Nanobody variants against a bacterial plasmid maintenance system killer protein

The starting design is a nanobody (VHH) that sits against a largely helical patch of its target, the bacterial plasmid maintenance system killer protein. All structures and binding effects described here are computed, and none has been tested by experiment.

Target sequence: MTNFSVTLYVIRKGEEQELDKKYRDKRTEAFANGEFVSNFQGFSRQAEKRLEILEAATSKEILMMLPSNHFEALGGDRKSQYSIRINKQWRICFEWPDEEPKPFNIEITDYH

Starting nanobody: EVQLVESGGGLVQPGRSLTLSCAASGFTSNVMAMGWYRQAPGKQRELVAAIDSVGFIIADSVKGRFTISRDNAKNSIYLQMNSLRPEDTALYYCARLVYLRSGPYEYVWGQGTQVTVSS

The two are predicted to dock like this:
Amino acid sequence: MTNFSVTLYVIRKGEEQELDKKYRDKRTEAFANGEFVSNFQGFSRQAEKRLEILEAATSKEILMMLPSNHFEALGGDRKSQYSIRINKQWRICFEWPDEEPKPFNIEITDYH
Amino acid sequence: EVQLVESGGGLVQPGRSLTLSCAASGFTSNVMAMGWYRQAPGKQRELVAAIDSVGFIIADSVKGRFTISRDNAKNSIYLQMNSLRPEDTALYYCARLVYLRSGPYEYVWGQGTQVTVSS
Repeated sequence: MTNFSVTLYVIRKGEEQELDKKYRDKRTEAFANGEFVSNFQGFSRQAEKRLEILEAATSKEILMMLPSNHFEALGGDRKSQYSIRINKQWRICFEWPDEEPKPFNIEITDYH
Repeated sequence: EVQLVESGGGLVQPGRSLTLSCAASGFTSNVMAMGWYRQAPGKQRELVAAIDSVGFIIADSVKGRFTISRDNAKNSIYLQMNSLRPEDTALYYCARLVYLRSGPYEYVWGQGTQVTVSS
């Protein structure tokens, strides 16, 4: 897979239409909507690819099967969260309750 | 169109080894990962090992005993199972994870090969 283009769009269904609940913070939401985010510019292509993978997954099991994701269930202050890696420093963190079809509170963050 | 055929299962005594093979027929260039799942009677299917172009993972429950490898020329993956235990008894499935450009990821499953570890 050398070149591909994926349109990122999410259709949310729930008790309420809260697009803010899909993304944990404004910079992640802006980036996911195709806006410029200066903090992410050094790895923006990598971040887009990893977001596309997250959006294409229909379950956590699919994310776990891709070794390049380095899927983790997080502990401590991020109990109930999971992560997949963008690079050695940056991750996408998210929540994914077992009964939900898609992840919530998606955050691109510097996770050491 | 693509078929996955597992082989190498059987009945073995505890402590012995088996090698499972999975050959894929047909062609696809959109394979993201290949791997092994297992399902014991009355239990949910669980990931055992997976491999992609970057590396591999092995489930914690079999780490140190099982290894996964791939032969791209033969379009095949292998599961080496050492120090087998009765709890490894299960139907072992080969799986491929494929990506259809604009769609979700999809699994392609084999028929399974039975591994039984018993005295």

Residues are numbered sequentially along each chain, without an antibody numbering scheme. The binder's CDR3 loop lays Leu97, Tyr105 and Tyr107 over a hydrophobic surface formed by target Ile53, Ala56, Ile62, Met65 and Leu66, while binder Pro104 meets target Thr58. Framework Tyr37 and CDR2 Ala50 also touch target Met65. Further along CDR2, Asp52, Val54 and Ile57 cover target Pro67 and Ser68. Each candidate is compared with the parent sequence, meaning the best design so far.

What does Asp52Leu + Tyr105Trp do to the starting design? It is disfavored by the calculation. Binder Asp52 hydrogen-bonds to the side chain and backbone of target Ser68, which a leucine side chain cannot do. Tryptophan may also crowd the space Tyr105 occupies against target Ile53, Ala56 and Ile62. The candidate has no reliable pose, so both reasons are inferences.

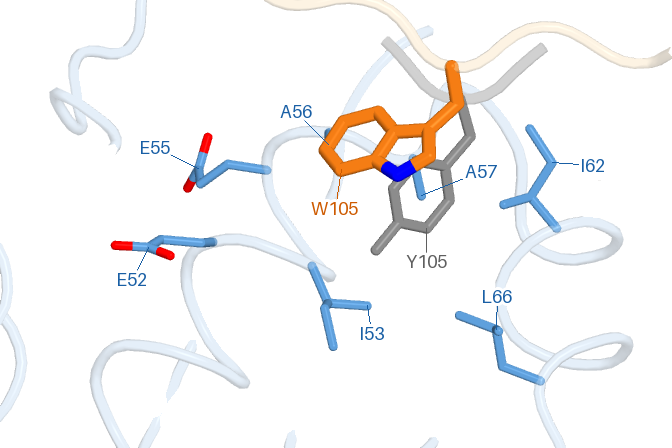
Tyr105Trp is overlaid on the parent pose near target Ile53, Ala56 and Ile62, with the old side chain gray, the new one orange and target residues blue. Throughout, dashed lines are the polar contacts of just the one model drawn; the text goes by what most predictions agree on, which may be fewer bonds.

How does Asp52Ser + Phe56Leu fare in CDR2? It scores below the parent sequence, and its placement is uncertain. Serine can form hydrogen bonds but may be too short to reach target Ser68 as aspartate does. Binder Phe56 only grazes target Pro67, though it could help shape the loop.

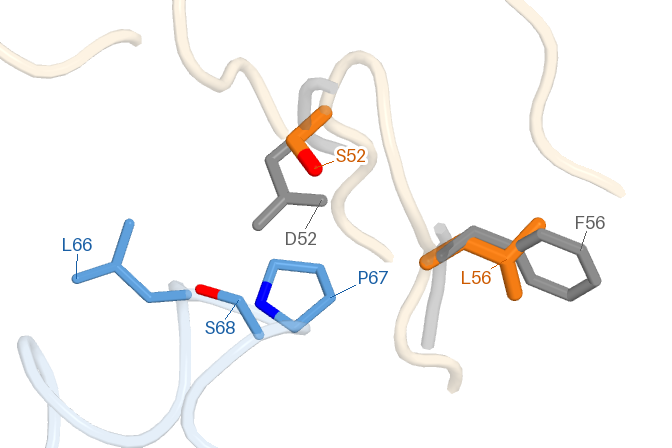
Asp52Ser + Phe56Leu is overlaid on the parent pose beside target Leu66, Pro67 and Ser68.

What follows from Gly35Leu + Tyr107Ala? Predicted binding is reduced. Alanine removes the ring that rests on target Ile62 and Met65, while leucine adds bulk at a CDR1 position just within reach of that methionine. No dependable pose emerges to distinguish lost packing from crowding.

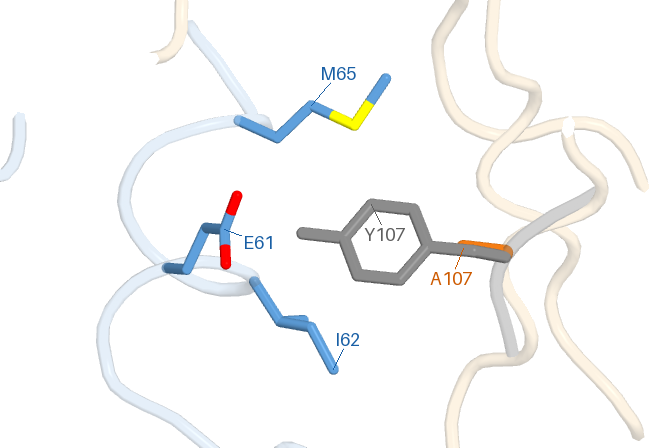
Tyr107Ala is set on the parent pose near target Glu61, Ile62 and Met65.

How does Asp52Ser + Ile57Leu compare? The pair is predicted to destabilize the complex. Both original residues lie against target Pro67, and the new contacts cannot be assigned. Leucine keeps the hydrophobic character of isoleucine, so weaker hydrogen bonding from position 52 is a plausible cause, though the altered branching may matter too.

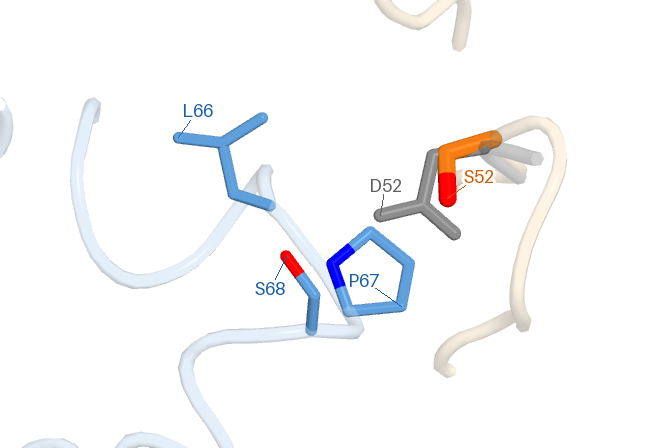
Asp52Ser is superimposed on the parent pose by target Leu66, Pro67 and Ser68.

What is the effect of Ala95Gly + Tyr107Thr in CDR3? It is predicted to diminish binding. Binder Ala95 lightly touches target Met65, and Tyr107 covers both that residue and target Ile62. Shrinking both side chains probably leaves this surface less buried, although the modeled arrangement is too uncertain to confirm it.

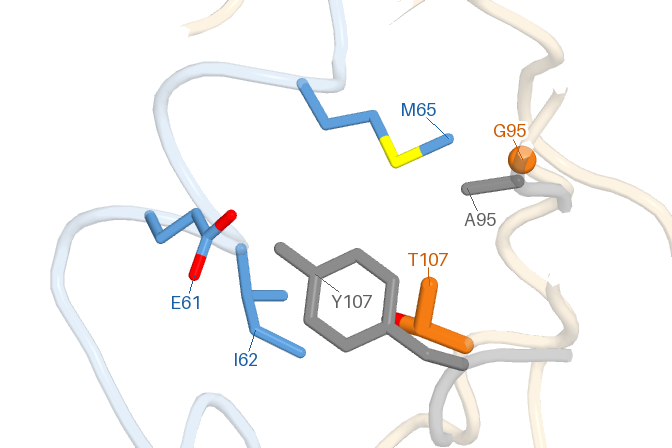
Ala95Gly + Tyr107Thr is shown with target Glu61, Ile62 and Met65.

Where does Asp52Ser + Tyr107Phe rank? It scores below the parent sequence and has no well-defined pose. Phenylalanine retains a ring that could cover target Ile62 and Met65. Asp52Ser has now been disfavored with three different partners, which suggests that the bonds to target Ser68 matter, without isolating them.

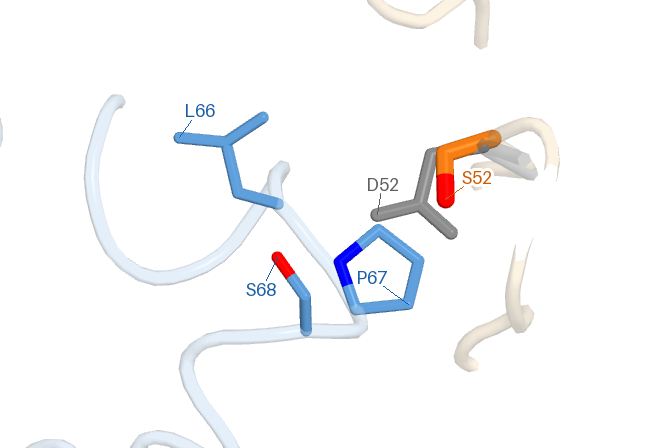
Asp52Ser is placed on the parent pose next to target Leu66, Pro67 and Ser68.

What happens with Val54Gln + Tyr105Leu? Predicted binding is greatly improved, and this candidate becomes the parent sequence. Leu105 keeps the backbone hydrogen bond to target Ala56 and the packing on Ala56 and Ile62, while trading target Ile53 for Ala57. A compact aliphatic side chain may fit here more comfortably than a ring. Gln54 rests on target Ser68 as valine did and may suit that polar neighbor better, so either substitution could contribute.

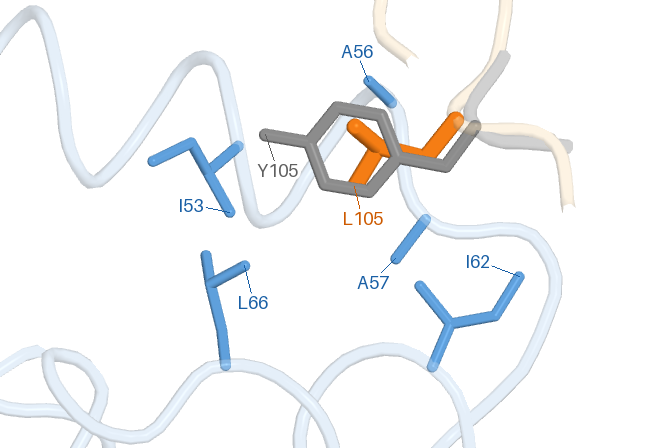
Tyr105Leu is shown among target Ile53, Ala56, Ala57, Ile62 and Leu66.

How does this parent sequence respond to Ala50Phe + Gly103Leu? The calculation strongly disfavors the pair and cannot place it reliably. Binder Ala50 fits against target Met65 and Pro67, where a ring may have no room. Gly103 only brushes target Ala56, but replacing it could restrict the CDR3 backbone.

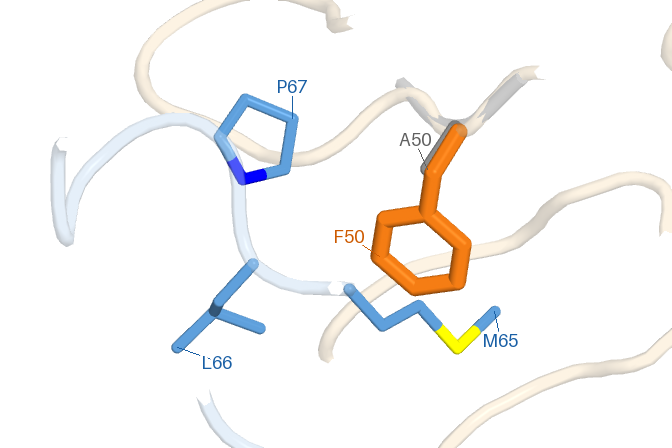
Ala50Phe is overlaid on the parent pose against target Met65, Leu66 and Pro67.

What about Met32Tyr + Met34Phe in CDR1? Predicted binding is sharply reduced. Binder Met32 lies on target Ile53 and Leu66, whereas Met34 has only marginal contact with target Met65. Rigid rings may fail to fit where flexible methionines do, though there is no trustworthy pose to check.

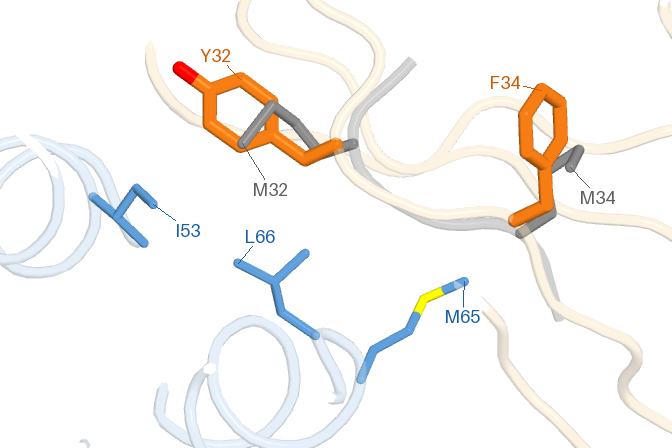
Met32Tyr + Met34Phe is shown with target Ile53, Met65 and Leu66.

What does Ala50Val + Gly55Phe bring? It is predicted to destabilize the complex markedly, leaving the new contacts unresolved. Even valine may be too bulky between target Met65 and Pro67. Alternatively, the CDR2 turn may need the flexibility of Gly55, which sits at the fringe of the same proline.

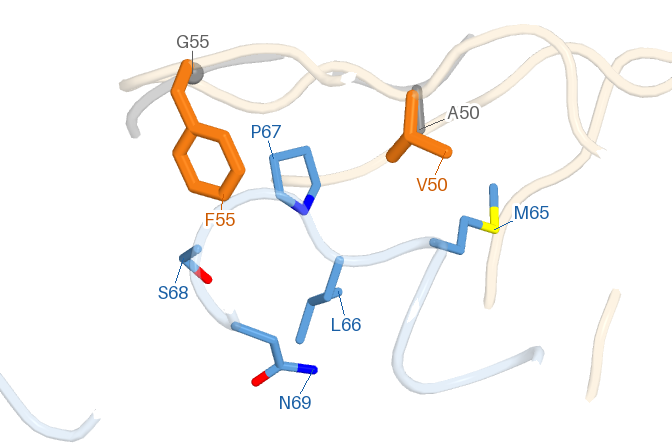
Ala50Val + Gly55Phe is set on the parent pose along target Met65, Leu66, Pro67 and Ser68.

How does Tyr99Lys + Tyr107Phe fare? It is favored by the calculation, and both substitutions are carried forward. Where Tyr99 leaned on target Ala56, Lys99 forms a salt bridge with target Glu52. Phe107 holds on to target Ile62 and Met65 and adds Glu61, while binder Met32 loses target Leu66. The new charge pair is a plausible source of the gain, but it is not tested alone.

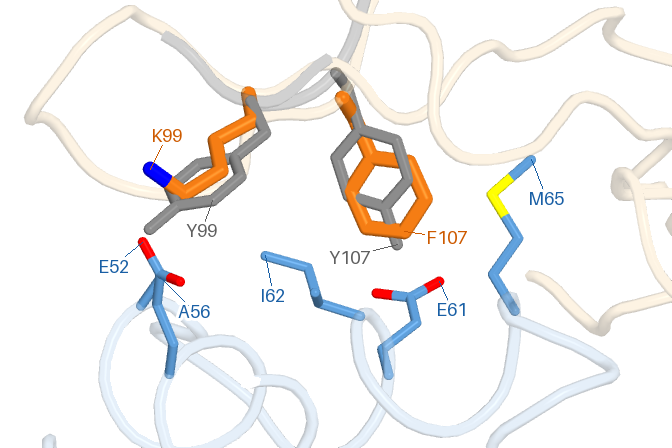
Tyr99Lys + Tyr107Phe is shown with target Glu52, Ala56, Glu61, Ile62 and Met65.

What comes of Ala95Met + Phe107Val? Predicted binding is essentially unchanged, so the parent sequence stays. Val107 gives up target Glu61 and Ile62 but keeps Met65, which the longer Met95 now presses against. Binder Leu97 also gains contact with that target methionine as Ala33 and Ala50 lose it. The gains and losses may roughly cancel.

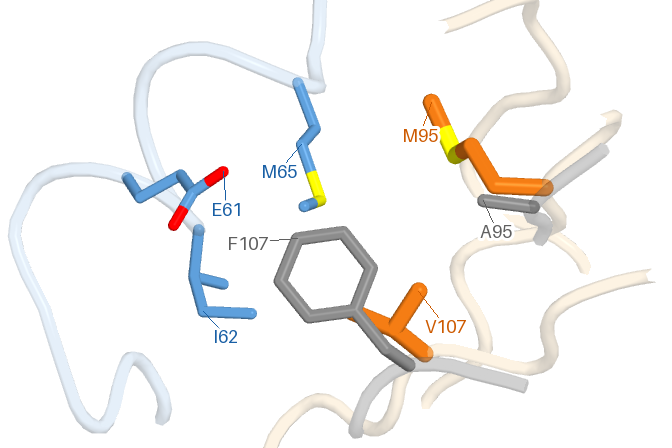
Ala95Met + Phe107Val appears beside target Glu61, Ile62 and Met65.

What is the effect of Ile57Tyr + Phe107Arg? It is predicted to boost binding and becomes the parent sequence. Arg107 still packs against target Ile62 and Met65 and forms a salt bridge with target Glu61, which loses its bridge to binder Arg45. Arginine's long stem and charged tip seem to suit a hydrophobic patch with an acidic rim. Tyr57 keeps the contact with target Pro67, and framework Leu47 gains target Met64, so the credit may be shared.

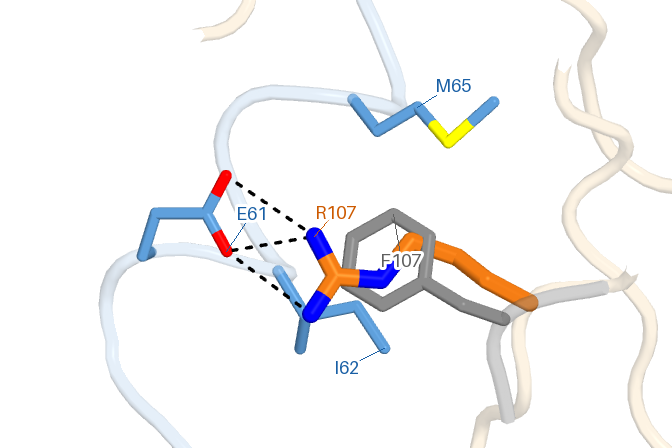
Phe107Arg is shown with target Glu61, Ile62 and Met65.

How does Arg101Gly + Leu105Glu compare? It scores far below the parent sequence, with no credible pose. Glutamate would put a charge where Leu105 meets nonpolar target Ala56, Ala57 and Ile62. Arg101 makes little contact with target Glu52, but losing its positive charge could weaken attraction to that acidic edge.

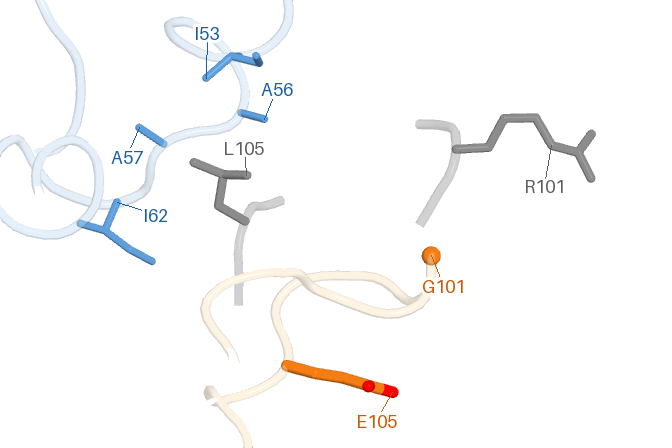
Arg101Gly + Leu105Glu is overlaid on the parent pose near target Ile53, Ala56, Ala57 and Ile62.

What happens with Ala33Trp + Glu106Met? The pair is predicted to diminish binding greatly, and its geometry is unsettled. Binder Ala33 sits directly against target Leu66, so tryptophan could push CDR1 away. Glu106 merely skims target Ile62, making it the less obvious cause.

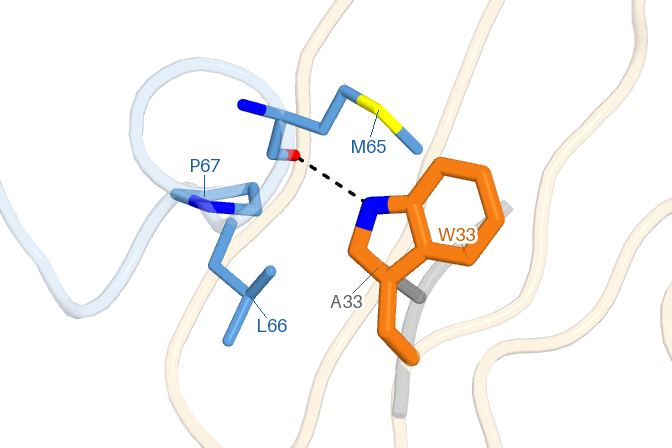
Ala33Trp is shown beside target Met65, Leu66 and Pro67.

Where does Ile51Phe + Glu106Tyr rank? It scores about level with the parent sequence and is not retained. Before and after, positions 51 and 106 hardly reach target Pro67 and Ile62, respectively. Binder Ala33 gains target Met65, but the new rings themselves seem to add little to the interface.

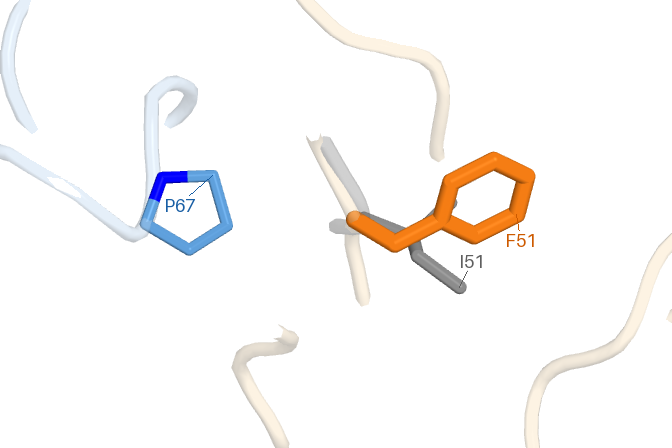
Ile51Phe is shown near target Pro67.

What follows from Asp52Ser + Arg107Phe? Predicted binding is greatly reduced. Ser52 loses the hydrogen bonds to target Ser68 and the packing on Leu66, keeping only a faint contact with Pro67. Phe107 still covers target Ile62 and Met65, but the salt bridge to Glu61 passes back to binder Arg45. CDR1 also loses its hold on target Ile53 and Leu66. Since an earlier parent sequence accommodates Phe107, the serine is a likely contributor, though both may cost something.

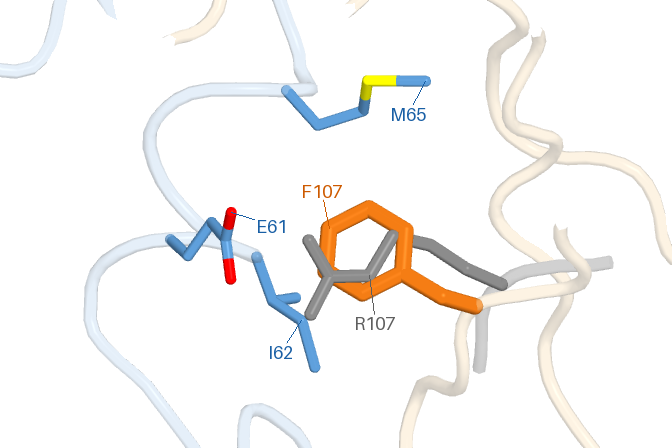
Arg107Phe appears with target Glu61, Ile62 and Met65.

What does Lys99Thr + Leu105Ile do? It is disfavored by the calculation. Thr99 makes no lasting contact with the target, so the salt bridge to Glu52 is gone. Ile105 preserves the backbone hydrogen bond to target Ala56 but exchanges target Ala57 for Ile53. Both the missing charge and the shifted packing could be responsible.

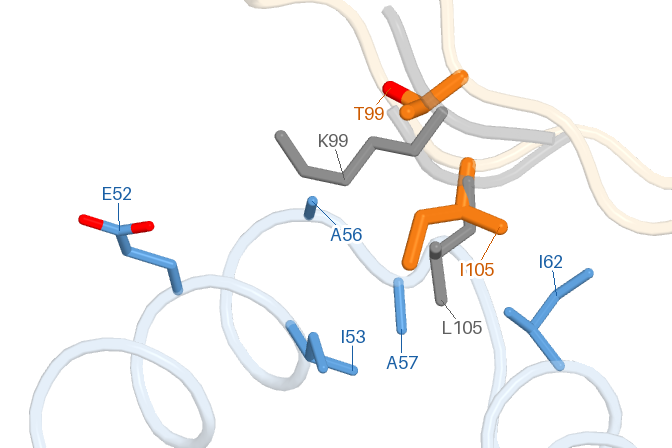
Lys99Thr + Leu105Ile is shown with target Glu52, Ile53, Ala56, Ala57 and Ile62.

How does Ala33Ile + Leu105Phe fare? It is predicted to destabilize the complex substantially. Ile33 still touches target Leu66, and Phe105 keeps the backbone hydrogen bond while reaching target Ile53 and Leu66 and leaving Ala57. Binder Met32, however, loses both Ile53 and Leu66, and binder Asp52 loses Leu66. The larger side chains appear to displace their neighbors from the target.

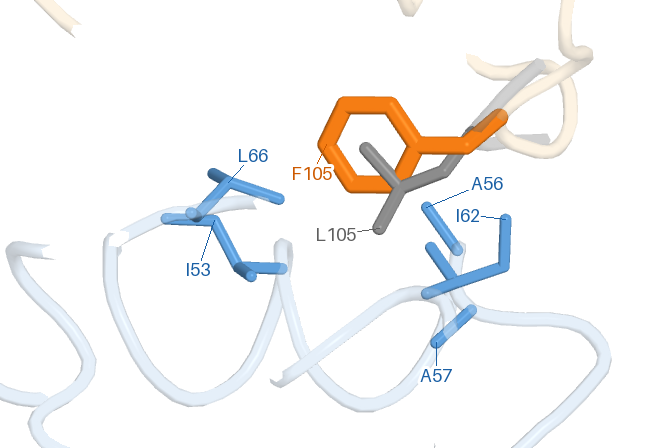
Leu105Phe is shown among target Ile53, Ala56, Ala57, Ile62 and Leu66.

The best design overall carries Val54Gln + Ile57Tyr + Tyr99Lys + Tyr105Leu + Tyr107Arg. It scores far above the starting design, and its interface is predicted with confidence.

Final nanobody: EVQLVESGGGLVQPGRSLTLSCAASGFTSNVMAMGWYRQAPGKQRELVAAIDSQGFYIADSVKGRFTISRDNAKNSIYLQMNSLRPEDTALYYCARLVKLRSGPLERVWGQGTQVTVSS

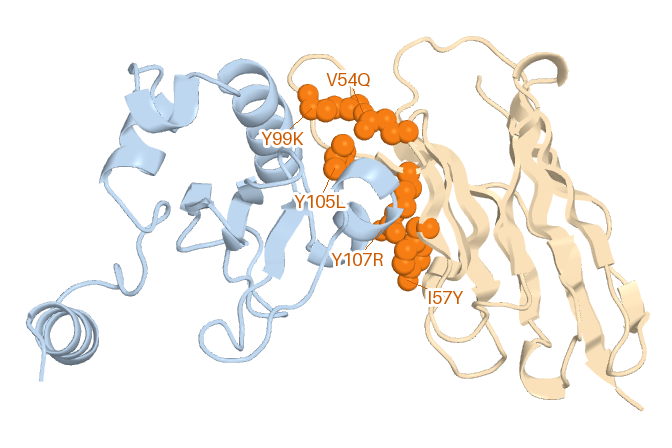
The final complex is shown with the target pale blue, the binder pale orange and the side chains that differ from the start as orange spheres.

What does this target want from a binder? The predictions favor close hydrophobic packing over target Ile62, Met65 and Leu66, with polar partners around the edge. In CDR3, that means Leu97 and a medium-sized aliphatic Leu105, whose backbone bonds to target Ala56, flanked by Lys99 and Arg107 facing target Glu52 and Glu61. In CDR2, they favor Asp52 hydrogen-bonded to target Ser68, with Gln54 beside it and Tyr57 on target Pro67. Flexible Met32 and small Ala33 and Ala50 complete the binder's fit.

The calculation disfavors candidates that replace binder Asp52, enlarge positions 32, 33 or 50, or put a ring or a negative charge at 105. Small residues at 107 also fare poorly, except for valine paired with Met95, while rings at 51 and 106 make little difference. Because every candidate changes two positions, these preferences for individual residues remain inferences.